Side-chain replacements in a minibinder against CheW

A lone arginine stands among aspartates and aliphatic side chains at the binding site on the target, the chemotaxis protein CheW from Litoribrevibacter, of which the sequence shown may be one domain. The binder has 80 residues. All structures and binding outcomes here are computational estimates, and none has been measured.

Target sequence: MAENNSDGQWLSFIIADECYVHDVTYIKSIVLYDVPQEVPGAIDGMEGILNVRGEAISIFSGRRVLGIPAGEPNDQWRIILFDYPGGSFGIIVDAVDSLVNFSERDIDRNSQQSESELIQGTIHFDQRLMIVLDCGKACVRWLNE

Starting binder: MSSSKNRKIEVLARKDGEEAPLRVEVFVKNGFLFIAGRNIETGDLSIARVESDEFPESLEELKRIMAEEGFTVLEILAVQ

This is the structural model for those sequences.
């Protein structure tokens, strides 16, 4: 069956055994995990900076920004690079899973609380509960902390 | 296949520096042409994007764009 809704493309990924999805619109690329270079005065959640093709990119820990205990790096860890109009940043995730298609109408936003701009809701897709994230909405607050 | 739906093509492609090919989806979203694929041996996912409001008009143009992003098209798997 052909998939006919490319504007509903989402990247699924794993942080601490939970499945998350993010709209692909502002995802630039996915790179292998590398230890970010620490910077003085880094805000909470920021691990440091990586130089990616000559550009210094702020790298945040997905675990830390979600309030999850630190894990041990392994060969499944990846960094998702986002490029928003307001700036670029990377998010460390435990693993990248797949591209998935679903309609925004299927997202359960009633579980959304105004306390978190990062979590947008949940969706049951392919027998899995996935947590919908919007890292772009959260990044301004992270940068202003 | 309708002109009112987003275009998508699936290809087998080789990414520079990787031995095994990828199954790649190419589609337009919000002013970008996305090249997103999974290496068939390692399972690693790759994403690249290029500014474009429209799907390329020809396969040859698509191949040139993908080659600039480090993907060599090997085979067309599906057109949507």
């Amino acid at each position: 069956m052909a998939e006919n809704n490319s504007d509903g493309q989402w990247l699924s990924f794993i942080i601490a055994d939970e499945c998350y999805v993010h709209d692909v619109t502002y995802i630039k690329s996915i790179v292998l995990y590398d230890v970010p270079q620490e910077v003085p005065g880094a805000i909470d959640g920021m691990e440091g900076i990586l130089n990616v093709r000559g550009e210094a990119i702020s790298i945040f820990s997905g675990r830390r920004v979600l309030g999850i205990p630190a894990g041990e790096p392994n060969d499944q860890w990846r960094i998702i690079l986002f490029d928003y109009p307001g700036g670029s940043f990377g998010i460390i995730v435990d693993a990248v899973d797949s591209l998935v298609n679903f309609s925004e109408r299927d997202i359960d936003r009633n579980s959304q609380q105004s306390e978190s701009e990062l979590i947008q809701g949940t969706i049951h897709f392919d027998q899995r509960l996935m947590i919908v994230l919007d890292c772009g909405k959260a990044c301004v607050r992270w940068l202003n902390e | 296949m309708s002109s009112s739906k987003n275009r998508k093509i699936e290809v087998l492609a080789r990414k520079d520096g990787e031995e095994a090919p990828l199954r790649v989806e190419v589609f337009v979203k919000n002013g970008f042409l996305f090249i997103a694929g999974r290496n068939i041996e390692t399972g690693d996912l790759s994403i690249a994007r290029v500014e474009s409001d429209e799907f390329p008009e020809s396969l040859e143009e698509l191949k040139r764009i993908m080659a600039e992003e480090g993907f060599t098209v090997l085979e067309i798997l599906a057109v949507q």

Each round makes replacements in the template, the best binder so far. A variant becomes the template only if it is predicted to improve on it.

Round 1. In K8→Y/Q80→W, the binder's K8 has no stable contact and Q80 rests against target A2. Binding probably deteriorates. The variant cannot be placed reliably, so the cause is unclear, although either aromatic ring could be awkward to accommodate.

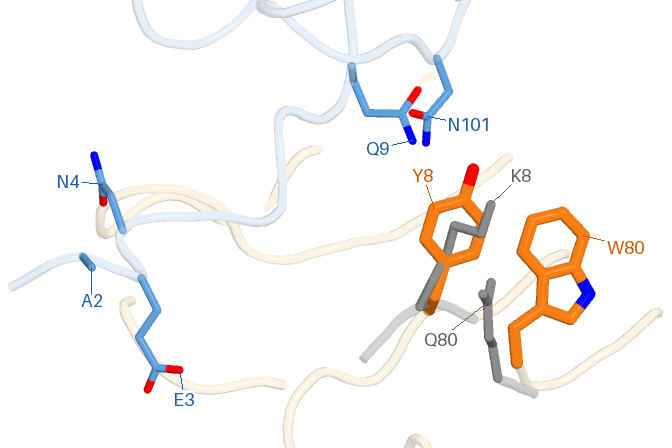
K8→Y/Q80→W near target A2, E3, N4 and Q9, with old side chains gray, new ones orange and target residues blue. In every panel, a dashed line is a polar contact in that particular model; only those that persist from model to model count as bonds in the text.

Round 2. F32→M/R49→K alters a phenylalanine that grazes target T25 and an arginine that hydrogen-bonds to the backbone of target T25 and D83, also forming a salt bridge with D83. The predicted interaction weakens, and the binding geometry is uncertain. Lysine keeps the charge but may be unable to reproduce the several hydrogen bonds of a guanidinium group.

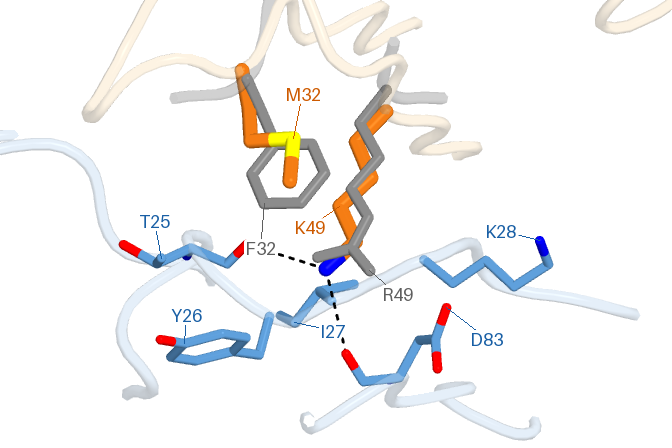
F32→M/R49→K beside target T25, K28 and D83.

Round 3. I47→K/Q80→H replaces the residues lying against target I30 and A2, respectively. Compared with the template, the result is predicted to be a poorer binder. No dependable pose emerges, but a charge facing the hydrocarbon side chain of I30 is a plausible liability.

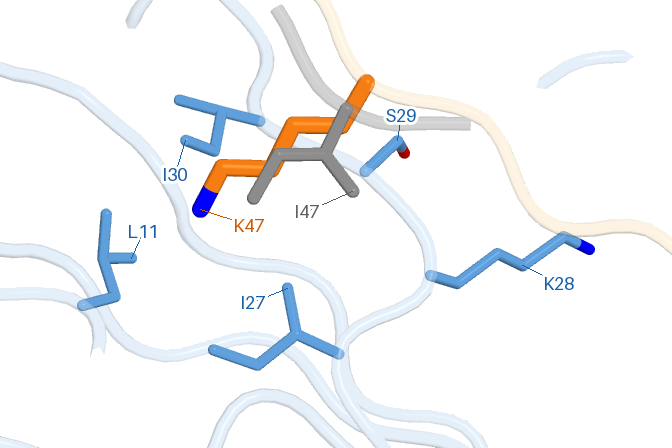
I47→K, laid onto the template's pose, near target L11, K28 and I30.

Round 4. K5→Q/N6→Q/I47→K again replaces the partner of target I30, along with K5, which has no lasting contact, and N6, which brushes target S6. This binder is expected to bind less tightly, and its placement is unresolved. A second loss involving I47→K suggests that the position needs a nonpolar residue, though neither round isolates it.

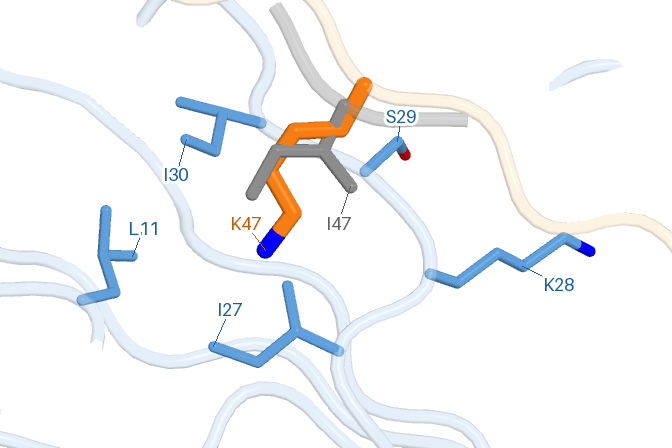
I47→K, overlaid on the template's pose, beside target I27, S29 and I30.

Round 5. N6→H/Q80→N changes the binder's light contact with target S6 and its contact with target A2. Modelling leaves the interface about as strong as before. Neither new residue holds a contact, which suggests that these two interactions with the target's N-terminus contribute little.

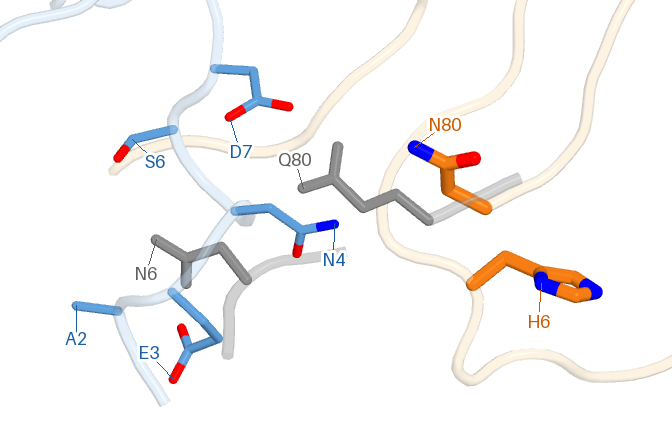
N6→H/Q80→N near target A2, N4 and S6.

Round 6. D44→E/I47→V lengthens the acid that forms a salt bridge with target R78 and shortens the side chain against target I30. Introducing the pair lowers predicted affinity. The pose is unreliable, but valine may fall short of I30, or glutamate may meet R78 at a less suitable angle.

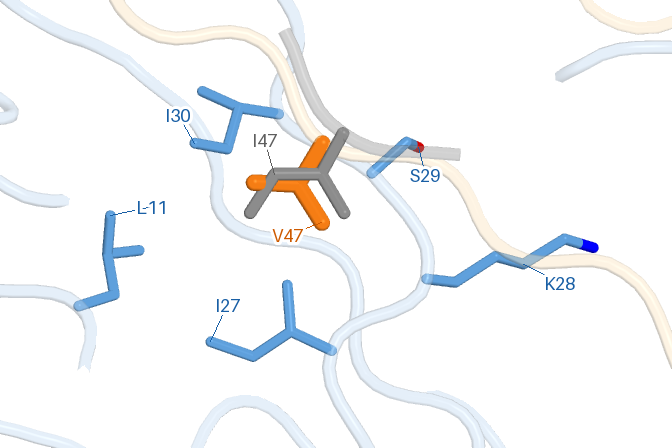
I47→V beside target L11, I27 and I30.

Round 7. K8→R/R49→L replaces a lysine with no stable partner and the arginine that engages target T25 and D83. Binding probably deteriorates, and no trustworthy pose is found. Leucine can supply neither the salt bridge nor the side-chain hydrogen bonds. Together with round 2, this points to a need for arginine, although both variants carry a second replacement.

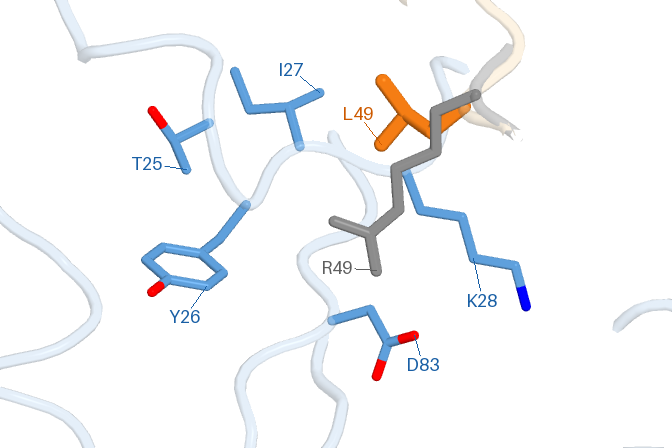
R49→L, laid onto the template's pose, near target T25, K28 and D83.

Round 8. In K5→R/A48→G, K5 has no persistent contact and A48 just reaches target K28. The computed interaction is essentially unchanged. R5 finds no partner and G48 still skims K28, so the alanine's methyl group seems dispensable.

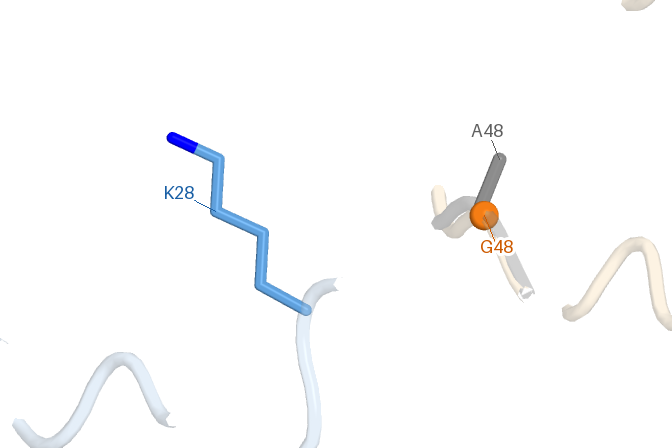
A48→G beside target K28.

Round 9. F27→Y/V28→W/F34→M alters the rings lying against target Q9 (F27) and target V24 and T25 (F34), plus a valine with no stable contact. The variant is predicted to be a poorer binder than the template. With its pose in doubt, the loss cannot be assigned, though a bulky tryptophan might disturb the strand that carries F27.

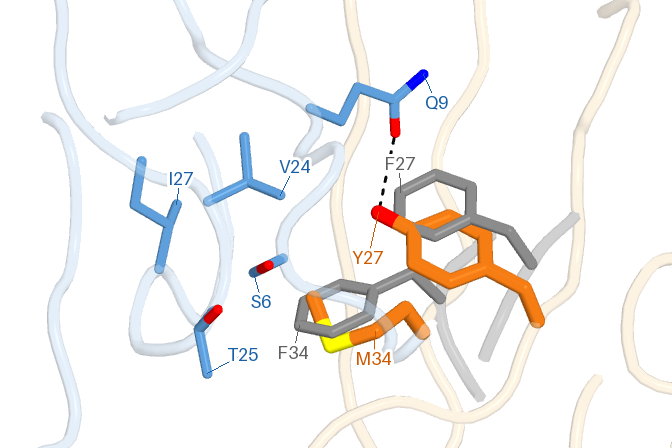
F27→Y/F34→M near target Q9, V24 and T25.

Round 10. K5→L/F34→M/D44→E changes the unengaged K5, the ring against target V24 and T25, and the partner of target R78. This binder is expected to bind about as tightly as the template, although its placement is uncertain. Methionine remains nonpolar and glutamate acidic, which may explain the tolerance. Suspicion tentatively shifts to I47→V in round 6 and to F27→Y or V28→W in round 9.

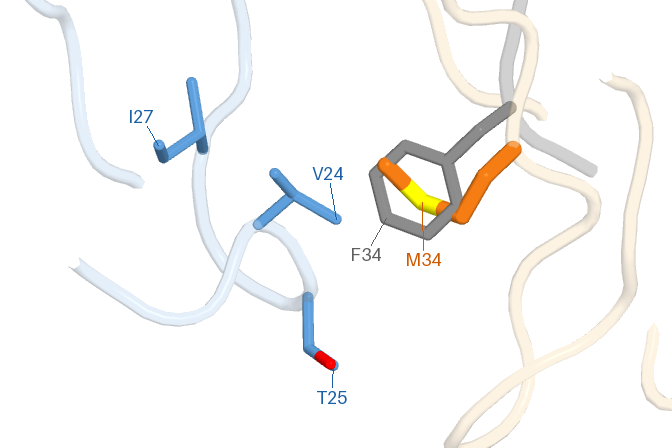
F34→M beside target V24, T25 and I27.

Round 11. K5→M/F34→W/R38→I again changes the unengaged K5 and the ring on target V24 and T25, and removes an arginine hydrogen-bonded to the backbone of target D97. The modelled interface weakens, with no reliable geometry. Tryptophan may be too large for this patch, and isoleucine has no side-chain donor for D97.

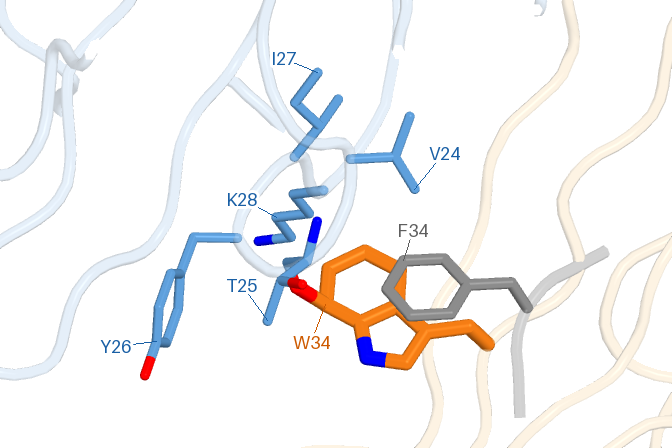
F34→W near target V24, T25 and Y26.

Round 12. K29→M/F32→E replaces a lysine that hydrogen-bonds to the backbone of target Q9 and forms a salt bridge with target D23, and the ring grazing target T25. Predicted affinity falls, and the pose is poorly defined. Removing a positive charge while adding a negative one probably suits this aspartate-bearing surface badly.

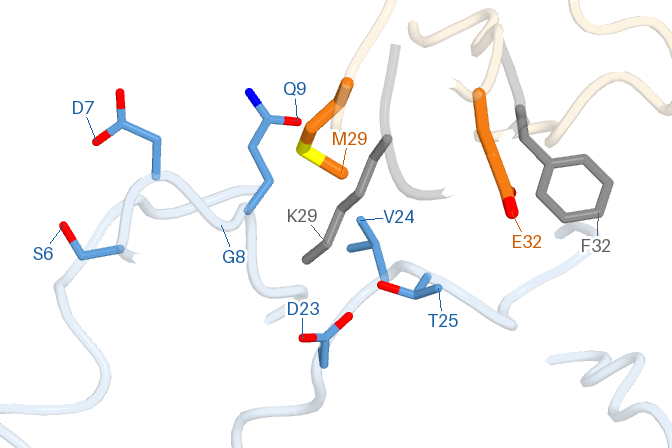
K29→M/F32→E near target Q9, D23 and T25.

Round 13. E25→R/F32→Y changes two binder residues in marginal contact with target L99 and T25, respectively. Binding probably persists at about the same level, though the variant cannot be positioned with confidence. These peripheral positions may accept both a charge reversal and an added hydroxyl.

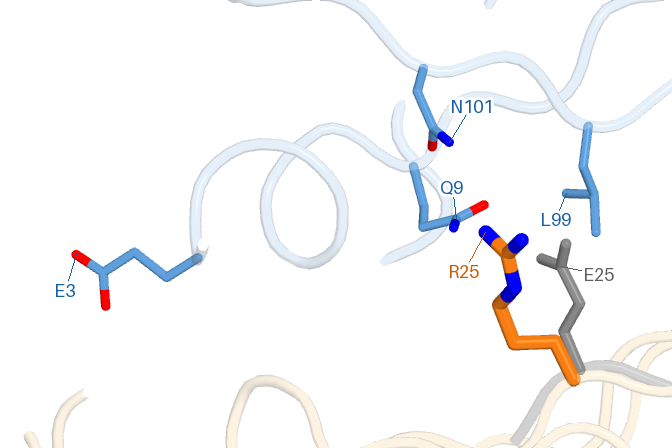
E25→R near target E3, Q9 and L99.

Round 14. In L22→A/R38→K/V50→I, only R38 has a stable contact, its hydrogen bond to the backbone of target D97. The predicted interaction strengthens greatly, and this variant becomes the template. K38 keeps the bond, while A22 and I50 stay off the target. Elsewhere, the binder's F27 gains contact with target L99, F32 settles against T25, and I47 reaches V24. The binder's sheet may sit more closely on the nonpolar patch, but no single replacement can be credited.

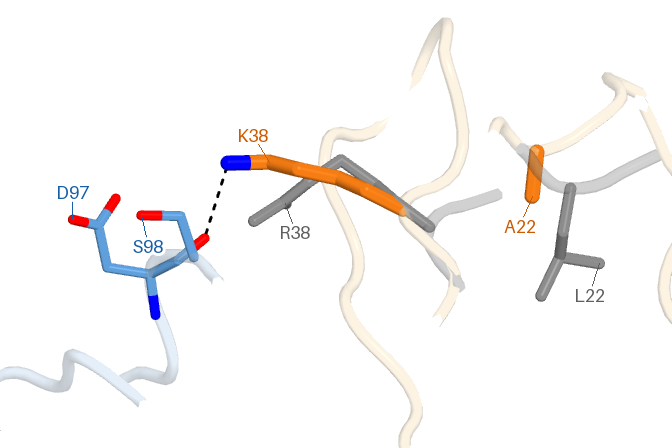
L22→A/R38→K, with target D97 and S98.

Round 15. N6→Y/F34→Y replaces an asparagine that now has no lasting contact and adds a hydroxyl to the ring against target V24 and T25. Relative to the new template, the variant is predicted to be a far poorer binder, and its pose is unresolved. Position 34 may accept methionine yet lack room for tyrosine or tryptophan, although Y6 could also be responsible.

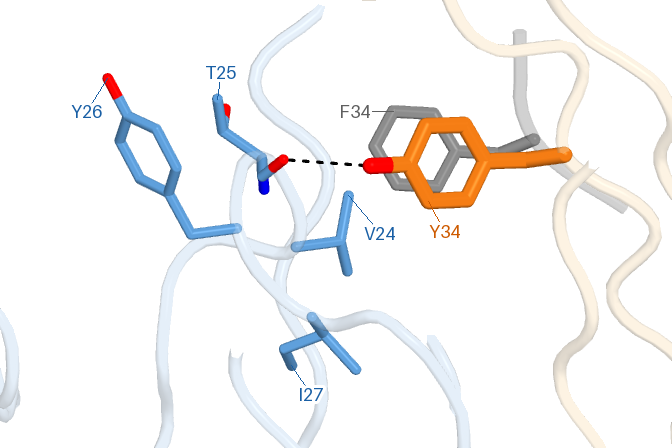
F34→Y beside target V24, T25 and I27.

Round 16. K38→V/E51→M replaces the hydrogen-bond donor to target D97 and a glutamate with no stable partner. This binder is expected to bind far less tightly. Neither new residue engages the target, and the binder's F27 loses target L99. As with isoleucine in round 11, a branched nonpolar residue cannot make the bond, which may help hold the neighbouring nonpolar contacts in place.

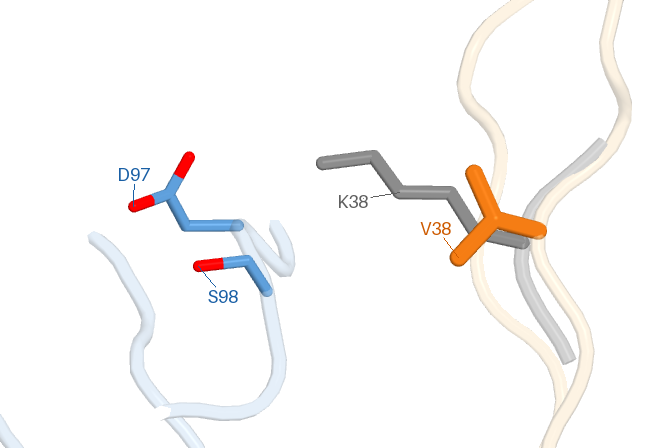
K38→V near target D97 and S98.

Round 17. E18→V/L77→E changes a loop residue and a strand residue, neither in steady contact with the target. The modelled interface strengthens, and both replacements enter the template. The new side chains also stay clear of the target, and the binder's I47 loses a contact with target S29. The contacts do not explain the gain.

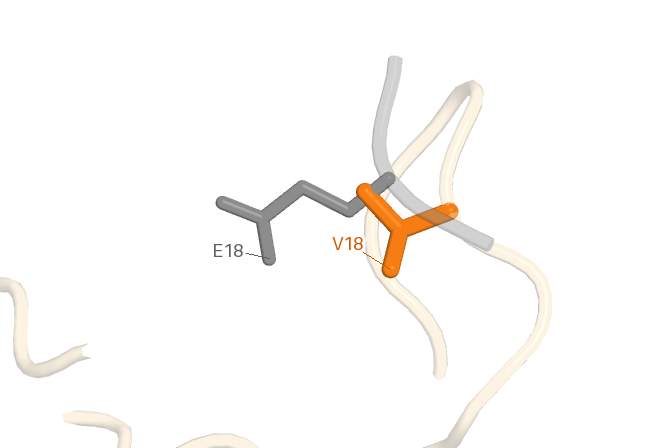
E18→V, with no target residue close enough to be drawn.

Round 18. E10→K/R14→E reverses two charges on the binder's first strand, neither with a stable target partner. Introducing them lowers predicted affinity. Both positions remain unengaged, but the binder's F32 loses contact with target Y26, so the effect may be indirect.

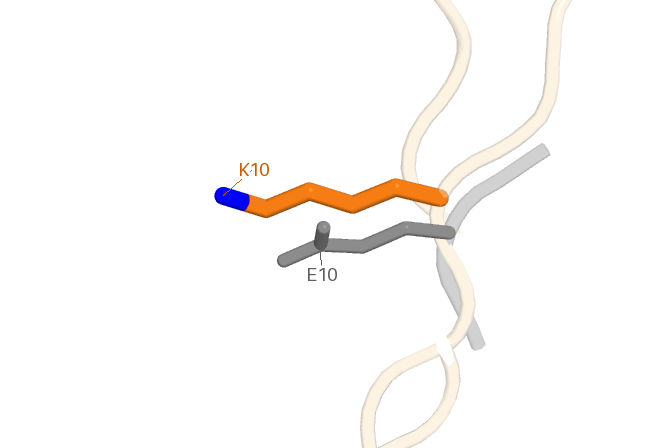
E10→K, with no target residue near enough to show.

Round 19. S4→D/F71→Y alters a loop serine and a strand phenylalanine, both without persistent target contacts. Binding probably improves, and the pair is carried forward. Neither D4 nor Y71 engages the target, leaving the benefit without a direct explanation.

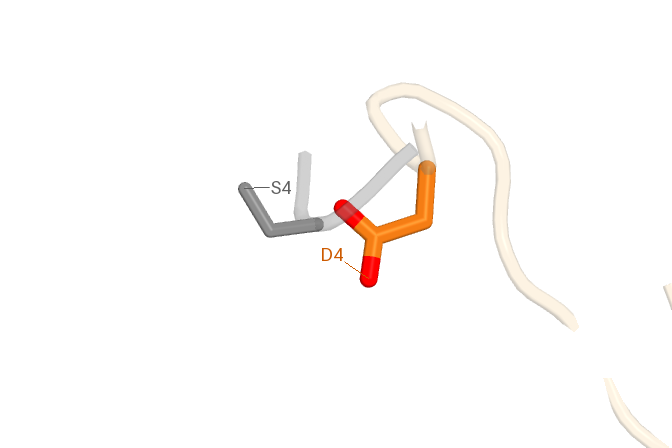
S4→D, with no target residue within drawing range.

The best design is that of round 19, which combines S4→D/E18→V/L22→A/R38→K/V50→I/F71→Y/L77→E. It is predicted to bind far better than the starting binder, with a confidently modelled interface.

Final binder: MSSDKNRKIEVLARKDGVEAPARVEVFVKNGFLFIAGKNIETGDLSIARIESDEFPESLEELKRIMAEEGYTVLEIEAVQ

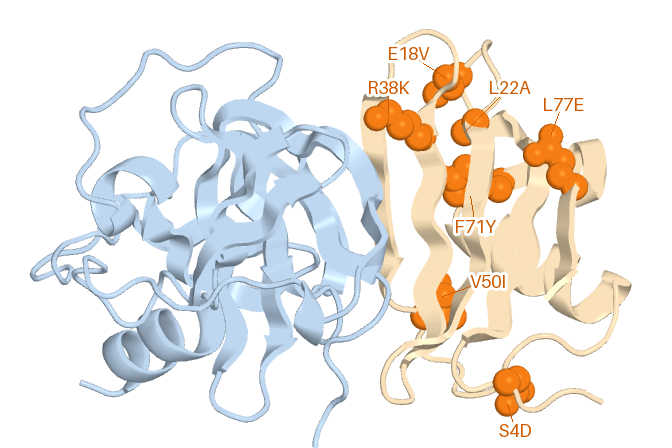
The final complex, with the target pale blue, the binder pale orange and side chains that differ from the start as orange spheres.

The predictions favor a binder sheet that presents nonpolar side chains to target V24, I30 and L99 and their neighbours. In the final model, binder F27 covers target Q9, V24 and L99, F34 covers V24 and T25, and I47 covers V24 and I30. F32 lies against target T25 and Y26, A36 against L99, and L45 against V96 and S98.

Around this patch, the predictions favor matched polar groups: lysine at binder position 29 for target D23 and the D7 and Q9 backbone, lysine at 38 for the D97 backbone, arginine at 49 for D83, and an acid at 44 for R78. Binder N30, never varied, hydrogen-bonds to target N5 and T25.

They disfavor nonpolar residues at binder positions 29, 38 and 49, lysine at 49, lysine or valine at 47, and larger rings at 34, though each of these inferences rests on combined replacements. Positions away from the interface also merit testing, since most of the retained replacements make no steady contact with the target.